# Designing a minibinder against bacterial peptide methionine sulfoxide reductase

Target, bacterial peptide methionine sulfoxide reductase: MTFAAKLVTLPLGTFRGLAQGKNWTVTRSLVSGGKGEKLVAEALDGSDYISLNLYHLGAGDLLRPCEMSETKVRRFVAALVPI

Starting minibinder: GITIEQLSLLYHAGAIELVDAEARDRIPEEPLSPEARRAFEELGVTVEELAAFLRSKGFEVRNPPSGRVAQILDPEELTDEQWDIFDRISARPQ

All structures and binding changes described here come from computational prediction, and none has been measured.

## The binder's first strand and nearby loops

Trial 1 makes the replacement D20N in the binder's first strand, where D20 forms a salt bridge with target R64. Predicted affinity increases, and the variant becomes the best design so far. N20 hydrogen-bonds to target N53 and to the backbone of R64 and P65, and it rests against R64 and C66. Binder D74 also gains a salt bridge to target K38. An amide can both donate and accept hydrogen bonds, which probably suits this site better than a carboxylate that only accepts them.

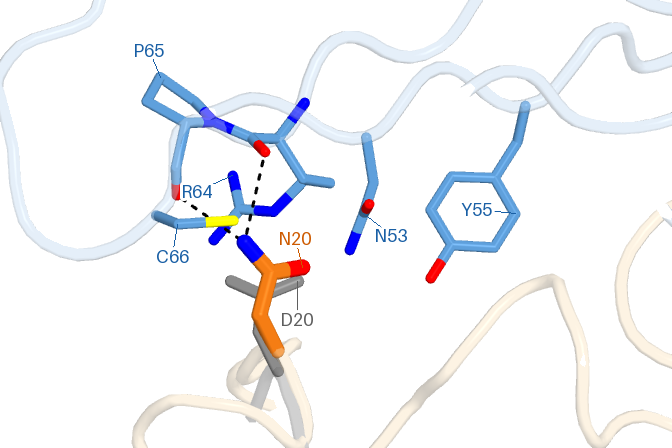
D20N beside target N53, Y55, R64, P65 and C66, with the old side chain gray, the new one orange and target residues blue. Throughout, dashed lines are the polar contacts of just the one model drawn; the text counts only contacts that most of the models share.

Trial 2 combines two loop replacements, A23R+L78W. Binder A23 sits against target E67, while L78 only grazes target Y55. Predicted binding is much weaker, and the pair is dropped. The variant cannot be placed reliably on the target, so its contacts are unknown. Both new side chains are considerably larger and may crowd the interface, but their effects cannot be separated.

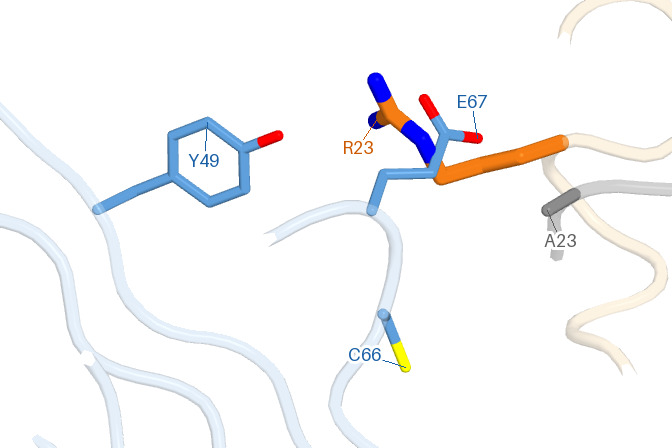
A23R overlaid on the earlier design's pose, near target Y49, C66 and E67.

## Around target L57, G58 and L62

Trial 3 tests D87L in the binder's fourth helix. D87 lies against target L57 and hydrogen-bonds to the backbone of G58. The replacement is predicted to diminish binding sharply, so D87 stays. No dependable binding geometry emerges. Leucine might seem a good neighbor for target L57, but its side chain cannot accept a hydrogen bond, and losing the link to G58 is a likely cost.

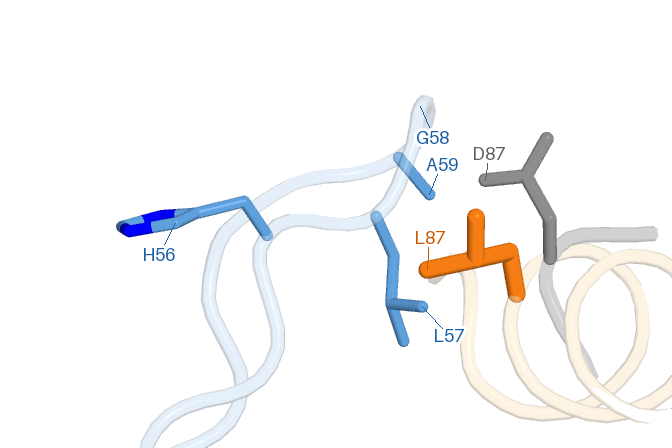
D87L superimposed on the earlier pose, with target H56, L57, G58 and A59.

Trial 4 makes F86L in the same helix, where F86 packs against target Y55, L57 and L62. Predicted binding is stronger, and F86L is carried forward with D20N. L86 makes only light contact with target L57, and the salt bridge between binder D74 and target K38 disappears. These reduced contacts do not explain the gain, although a smaller side chain might let the helix settle more comfortably.

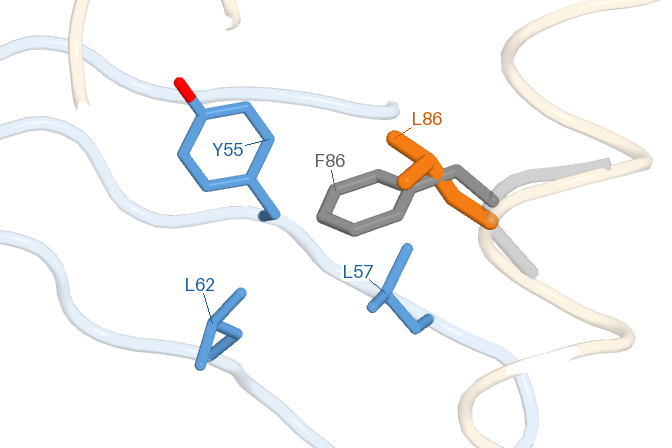
F86L with target Y55, L57 and L62.

Trial 5 introduces L18I in the first strand. Binder L18 touches target L62 and makes a backbone hydrogen bond to R64. Predicted affinity is essentially unchanged, and L18 is retained. Isoleucine preserves both interactions, as is reasonable for a side chain of similar size and hydrophobicity at a position that hydrogen-bonds through its main chain.

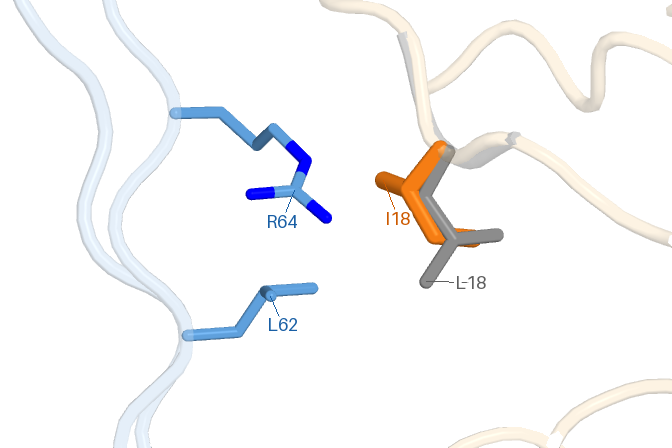
L18I next to target L62 and R64.

Trial 6 applies D87L+S90M to the fourth helix. Binder D87 bonds to the backbone of target G58, and S90 brushes target L57 and A59. Predicted affinity decreases greatly, and neither replacement is kept. The arrangement of the complex becomes uncertain. D87L alone had a similar effect, so it may be enough to account for this result, leaving the effect of methionine unresolved.

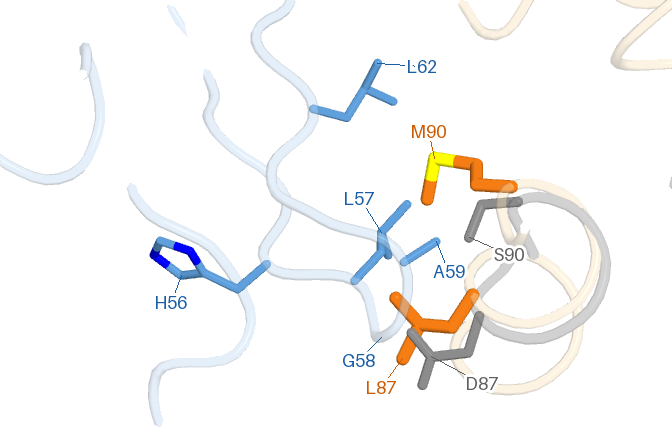
D87L+S90M laid onto the earlier pose, beside target H56, L57, G58, A59 and L62.

## The target's strand surface and the binder scaffold around it

Trial 7 pairs N20I+P75M. In the best design so far, N20 hydrogen-bonds to target N53 and Y55 and to the backbone of R64 and P65. Binder P75, in a loop, nestles against target V31, N53 and Y55 and makes a backbone hydrogen bond to S32. Predicted binding is far weaker, and the pair is discarded. No trustworthy set of contacts is obtained. Isoleucine lacks the amide's hydrogen-bonding groups, while methionine removes proline's restraint on the loop, so either could be responsible.

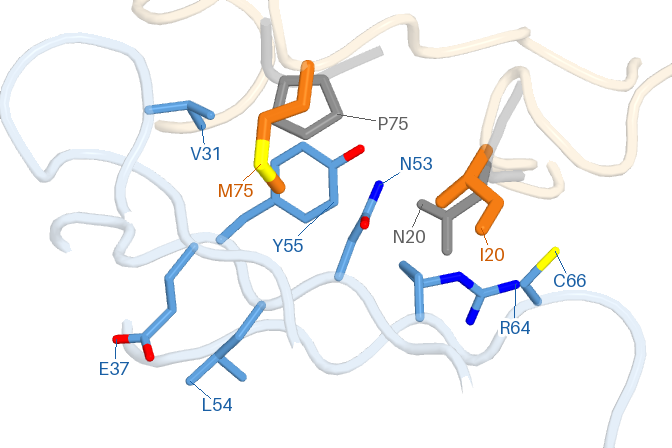
N20I+P75M among target residues including V31, N53, Y55, R64 and C66.

Trial 8 makes P65R in a binder loop, at a proline with no persistent contact with the target. The replacement is predicted to diminish binding and is not adopted. The arginine finds no stable partner either, and binder R26 stops packing against target E67. Direct contacts at position 65 offer no explanation, though a change in loop shape or stiffness could act from a distance.

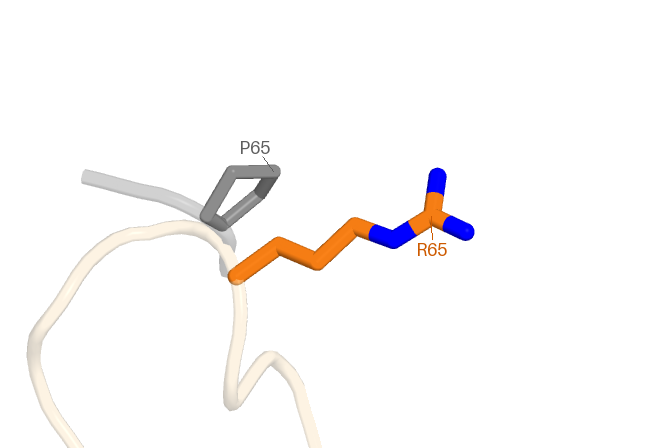
The binder's P65R replacement, with no target residue near enough to be drawn.

Trial 9 tests A70V+S90T. Binder A70, in the second strand, has no lasting target contact, while S90 lightly touches target L57 and A59. The pair is predicted to boost binding, and both replacements join D20N+F86L in the best design so far. V70 still does not engage the target, but T90 now packs against L57. Threonine's extra methyl group plausibly improves the fit to this leucine. Valine may also help by favoring strand structure, so neither can take sole credit.

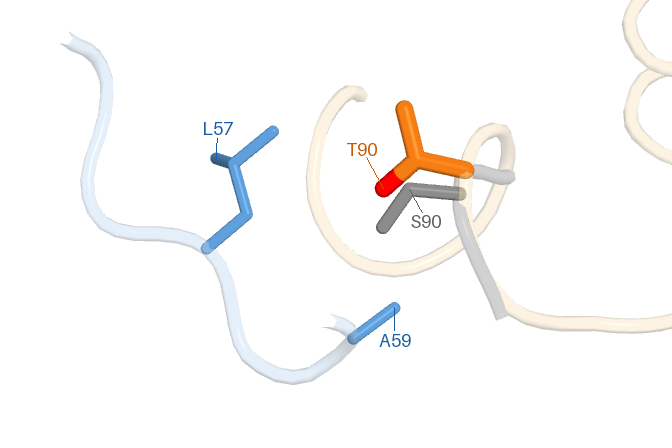
S90T alongside target L57 and A59.

Trial 10 places D74L in the loop after the second strand, where binder D74 has only glancing contact with target Y55. Predicted affinity decreases steeply, so D74 remains. L74 does pack against Y55. Binder L18 also gains contact with target L62, and binder P75 and E76 gain backbone hydrogen bonds to target Y55 and S32, respectively. However, binder N20 loses its packing against target N53 and its hydrogen bond to Y55, and binder E22 loses its hydrogen bond to N53. The new packing appears to shift the interface at the expense of a more valuable polar network.

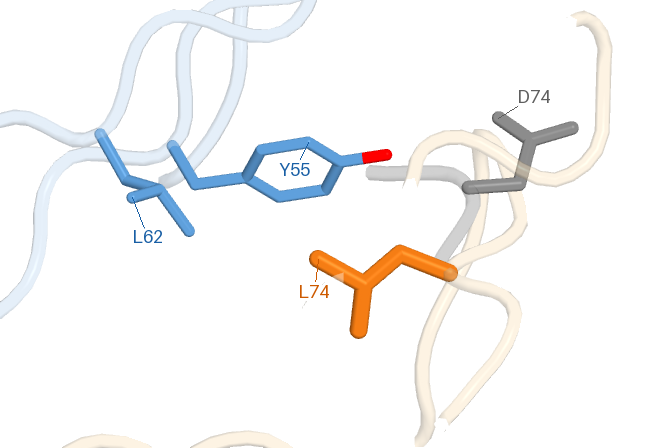
D74L near target Y55 and L62, with the old binder laid onto the new pose.

## Hydrogen bonds to the target backbone

Trial 11 makes D87V at the helix position that contacts target L57 and bonds to the G58 backbone. Predicted binding is weaker, and the aspartate is kept. V87 maintains the contact with L57 but loses the hydrogen bond. Valine and leucine both fall short here, which suggests that nonpolar packing does not compensate for the bond to G58.

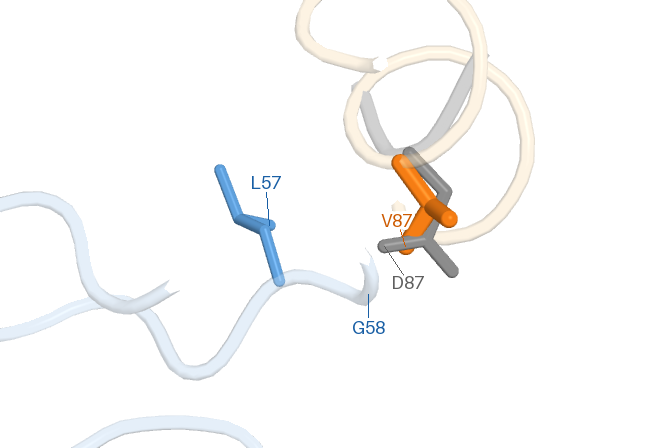
D87V with target L57 and G58.

Trial 12 introduces N20F. Binder N20 fits against target N53, R64 and C66 while hydrogen-bonding to N53, Y55 and the backbone of R64 and P65. The replacement is predicted to diminish binding severely and is set aside. The variant has no well-defined position on the target. A phenyl ring cannot reproduce the amide's bonds and is probably too bulky for the space.

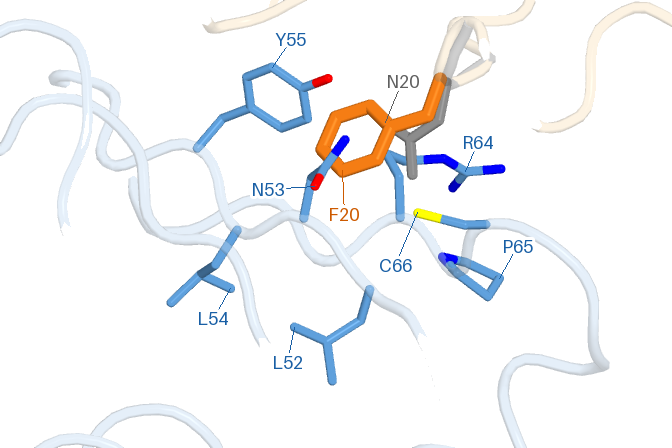
N20F overlaid on the earlier pose, among target residues including N53, Y55, R64, P65 and C66.

Trial 13 combines N20H+E22D. N20 holds the same network, while binder E22, in the adjoining loop, forms a salt bridge with target K38, hydrogen-bonds to N53 and touches C66. Predicted affinity decreases by a wide margin, and the best design so far stands. The modelled complex is too uncertain to inspect. Histidine is polar but presents its bonding atoms differently from asparagine, and aspartate keeps glutamate's charge with less reach. Geometry may therefore matter as much as chemical class, although the trial isolates neither replacement.

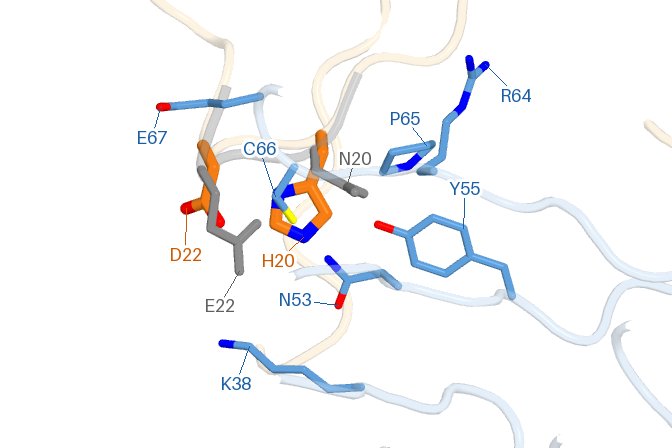
N20H+E22D with target residues including K38, N53, Y55, R64 and C66.

## Around target K38 and E67

Trial 14 makes two loop replacements, R26E+E76D. Binder R26 lies along target E67 and hydrogen-bonds to its backbone, and binder E76 packs against target V31 and K38. Predicted binding is weaker, so neither is carried forward. E26 puts a negative charge close to that of E67, while D76 keeps the contact with V31 but loses K38. Charge repulsion and shorter reach are both plausible costs, and a regained salt bridge from binder D74 to target K38 evidently does not offset the loss.

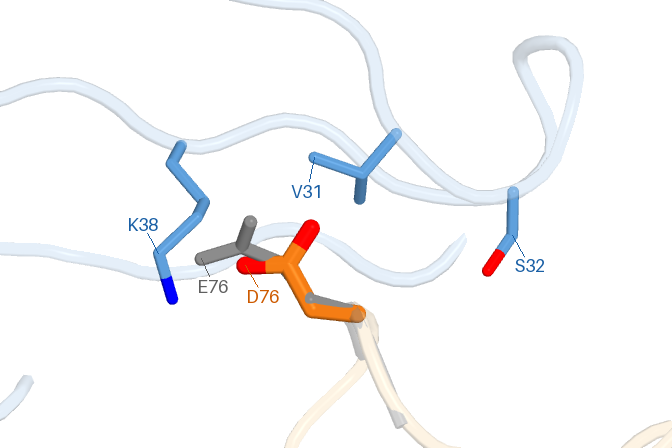
E76D beside target V31, S32 and K38.

Trial 15 tests Y11V+E76N. Binder Y11, in the first helix, just reaches target L62, and E76 contacts target V31 and K38. The pair is predicted to diminish binding greatly and is not retained. V11 makes no sustained target contact, and N76 touches only V31. Both shorter residues tried at position 76 lose K38, suggesting that glutamate's length is useful. Removing the large tyrosine could also disturb the binder's own packing, and the contacts alone do not explain the size of the drop.

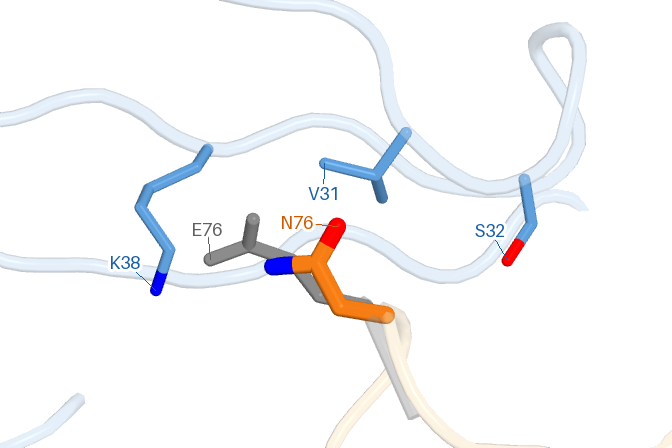
E76N with target V31, S32 and K38.

Trial 16 applies E17Q+A23L. Binder E17, in the first strand, skims target R64, and loop residue A23 is in marginal contact with target C66. Predicted binding is much weaker, and both original residues stay. Q17 has no consistent partner. L23 packs against target C66 and E67, while binder R26 loses its packing against E67. The leucine may displace the arginine. Crowding would also fit the result with A23R, but neither replacement at position 23 is tested alone.

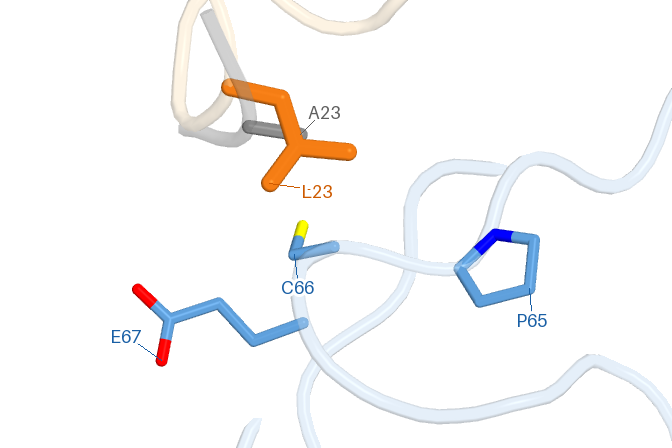
A23L near target P65, C66 and E67.

## The interface as a whole

The best design overall comes from trial 9 and carries D20N+A70V+F86L+S90T. Its predicted binding is far stronger than that of the starting design, and its interface is modelled with confidence.

Final minibinder: GITIEQLSLLYHAGAIELVNAEARDRIPEEPLSPEARRAFEELGVTVEELAAFLRSKGFEVRNPPSGRVVQILDPEELTDEQWDILDRITARPQ

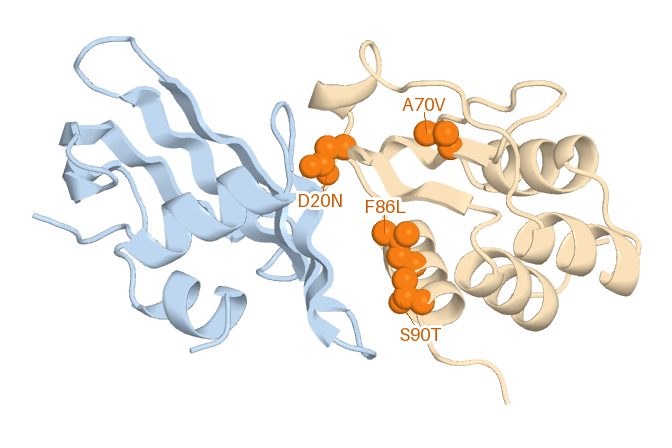
The final complex, with the target pale blue, the binder pale orange and side chains that differ from the start as orange spheres.

The predictions favor a compact amide at binder position 20, where asparagine links target N53 and Y55 with the backbone of R64 and P65. Around it, binder L18 makes a backbone hydrogen bond to target R64, binder E22 reaches target K38 and N53, and binder R26 meets target E67. In the fourth helix, aspartate is favored at position 87, where it accepts a hydrogen bond from target G58.

Much of the packing comes from binder L73, P75, E76 and W83, which together cover a surface including target V31, K38, Y55 and L57, while binder D80 pairs with target K35. The roles of L73, D80 and W83 rest on modelled contacts alone, since they are never varied. Leucine is preferred to phenylalanine at binder position 86, and T90 is favored in combination with V70.

The predictions argue against hydrophobic replacements at binder positions 20, 74 and 87, and against exchanging the binder's P65 for arginine. Less certainly, because the evidence comes from paired replacements, they disfavor bulk at 23, negative charge at 26 and shorter side chains at 22 and 76. Added packing appears useful against this target only when the existing polar contacts stay in place.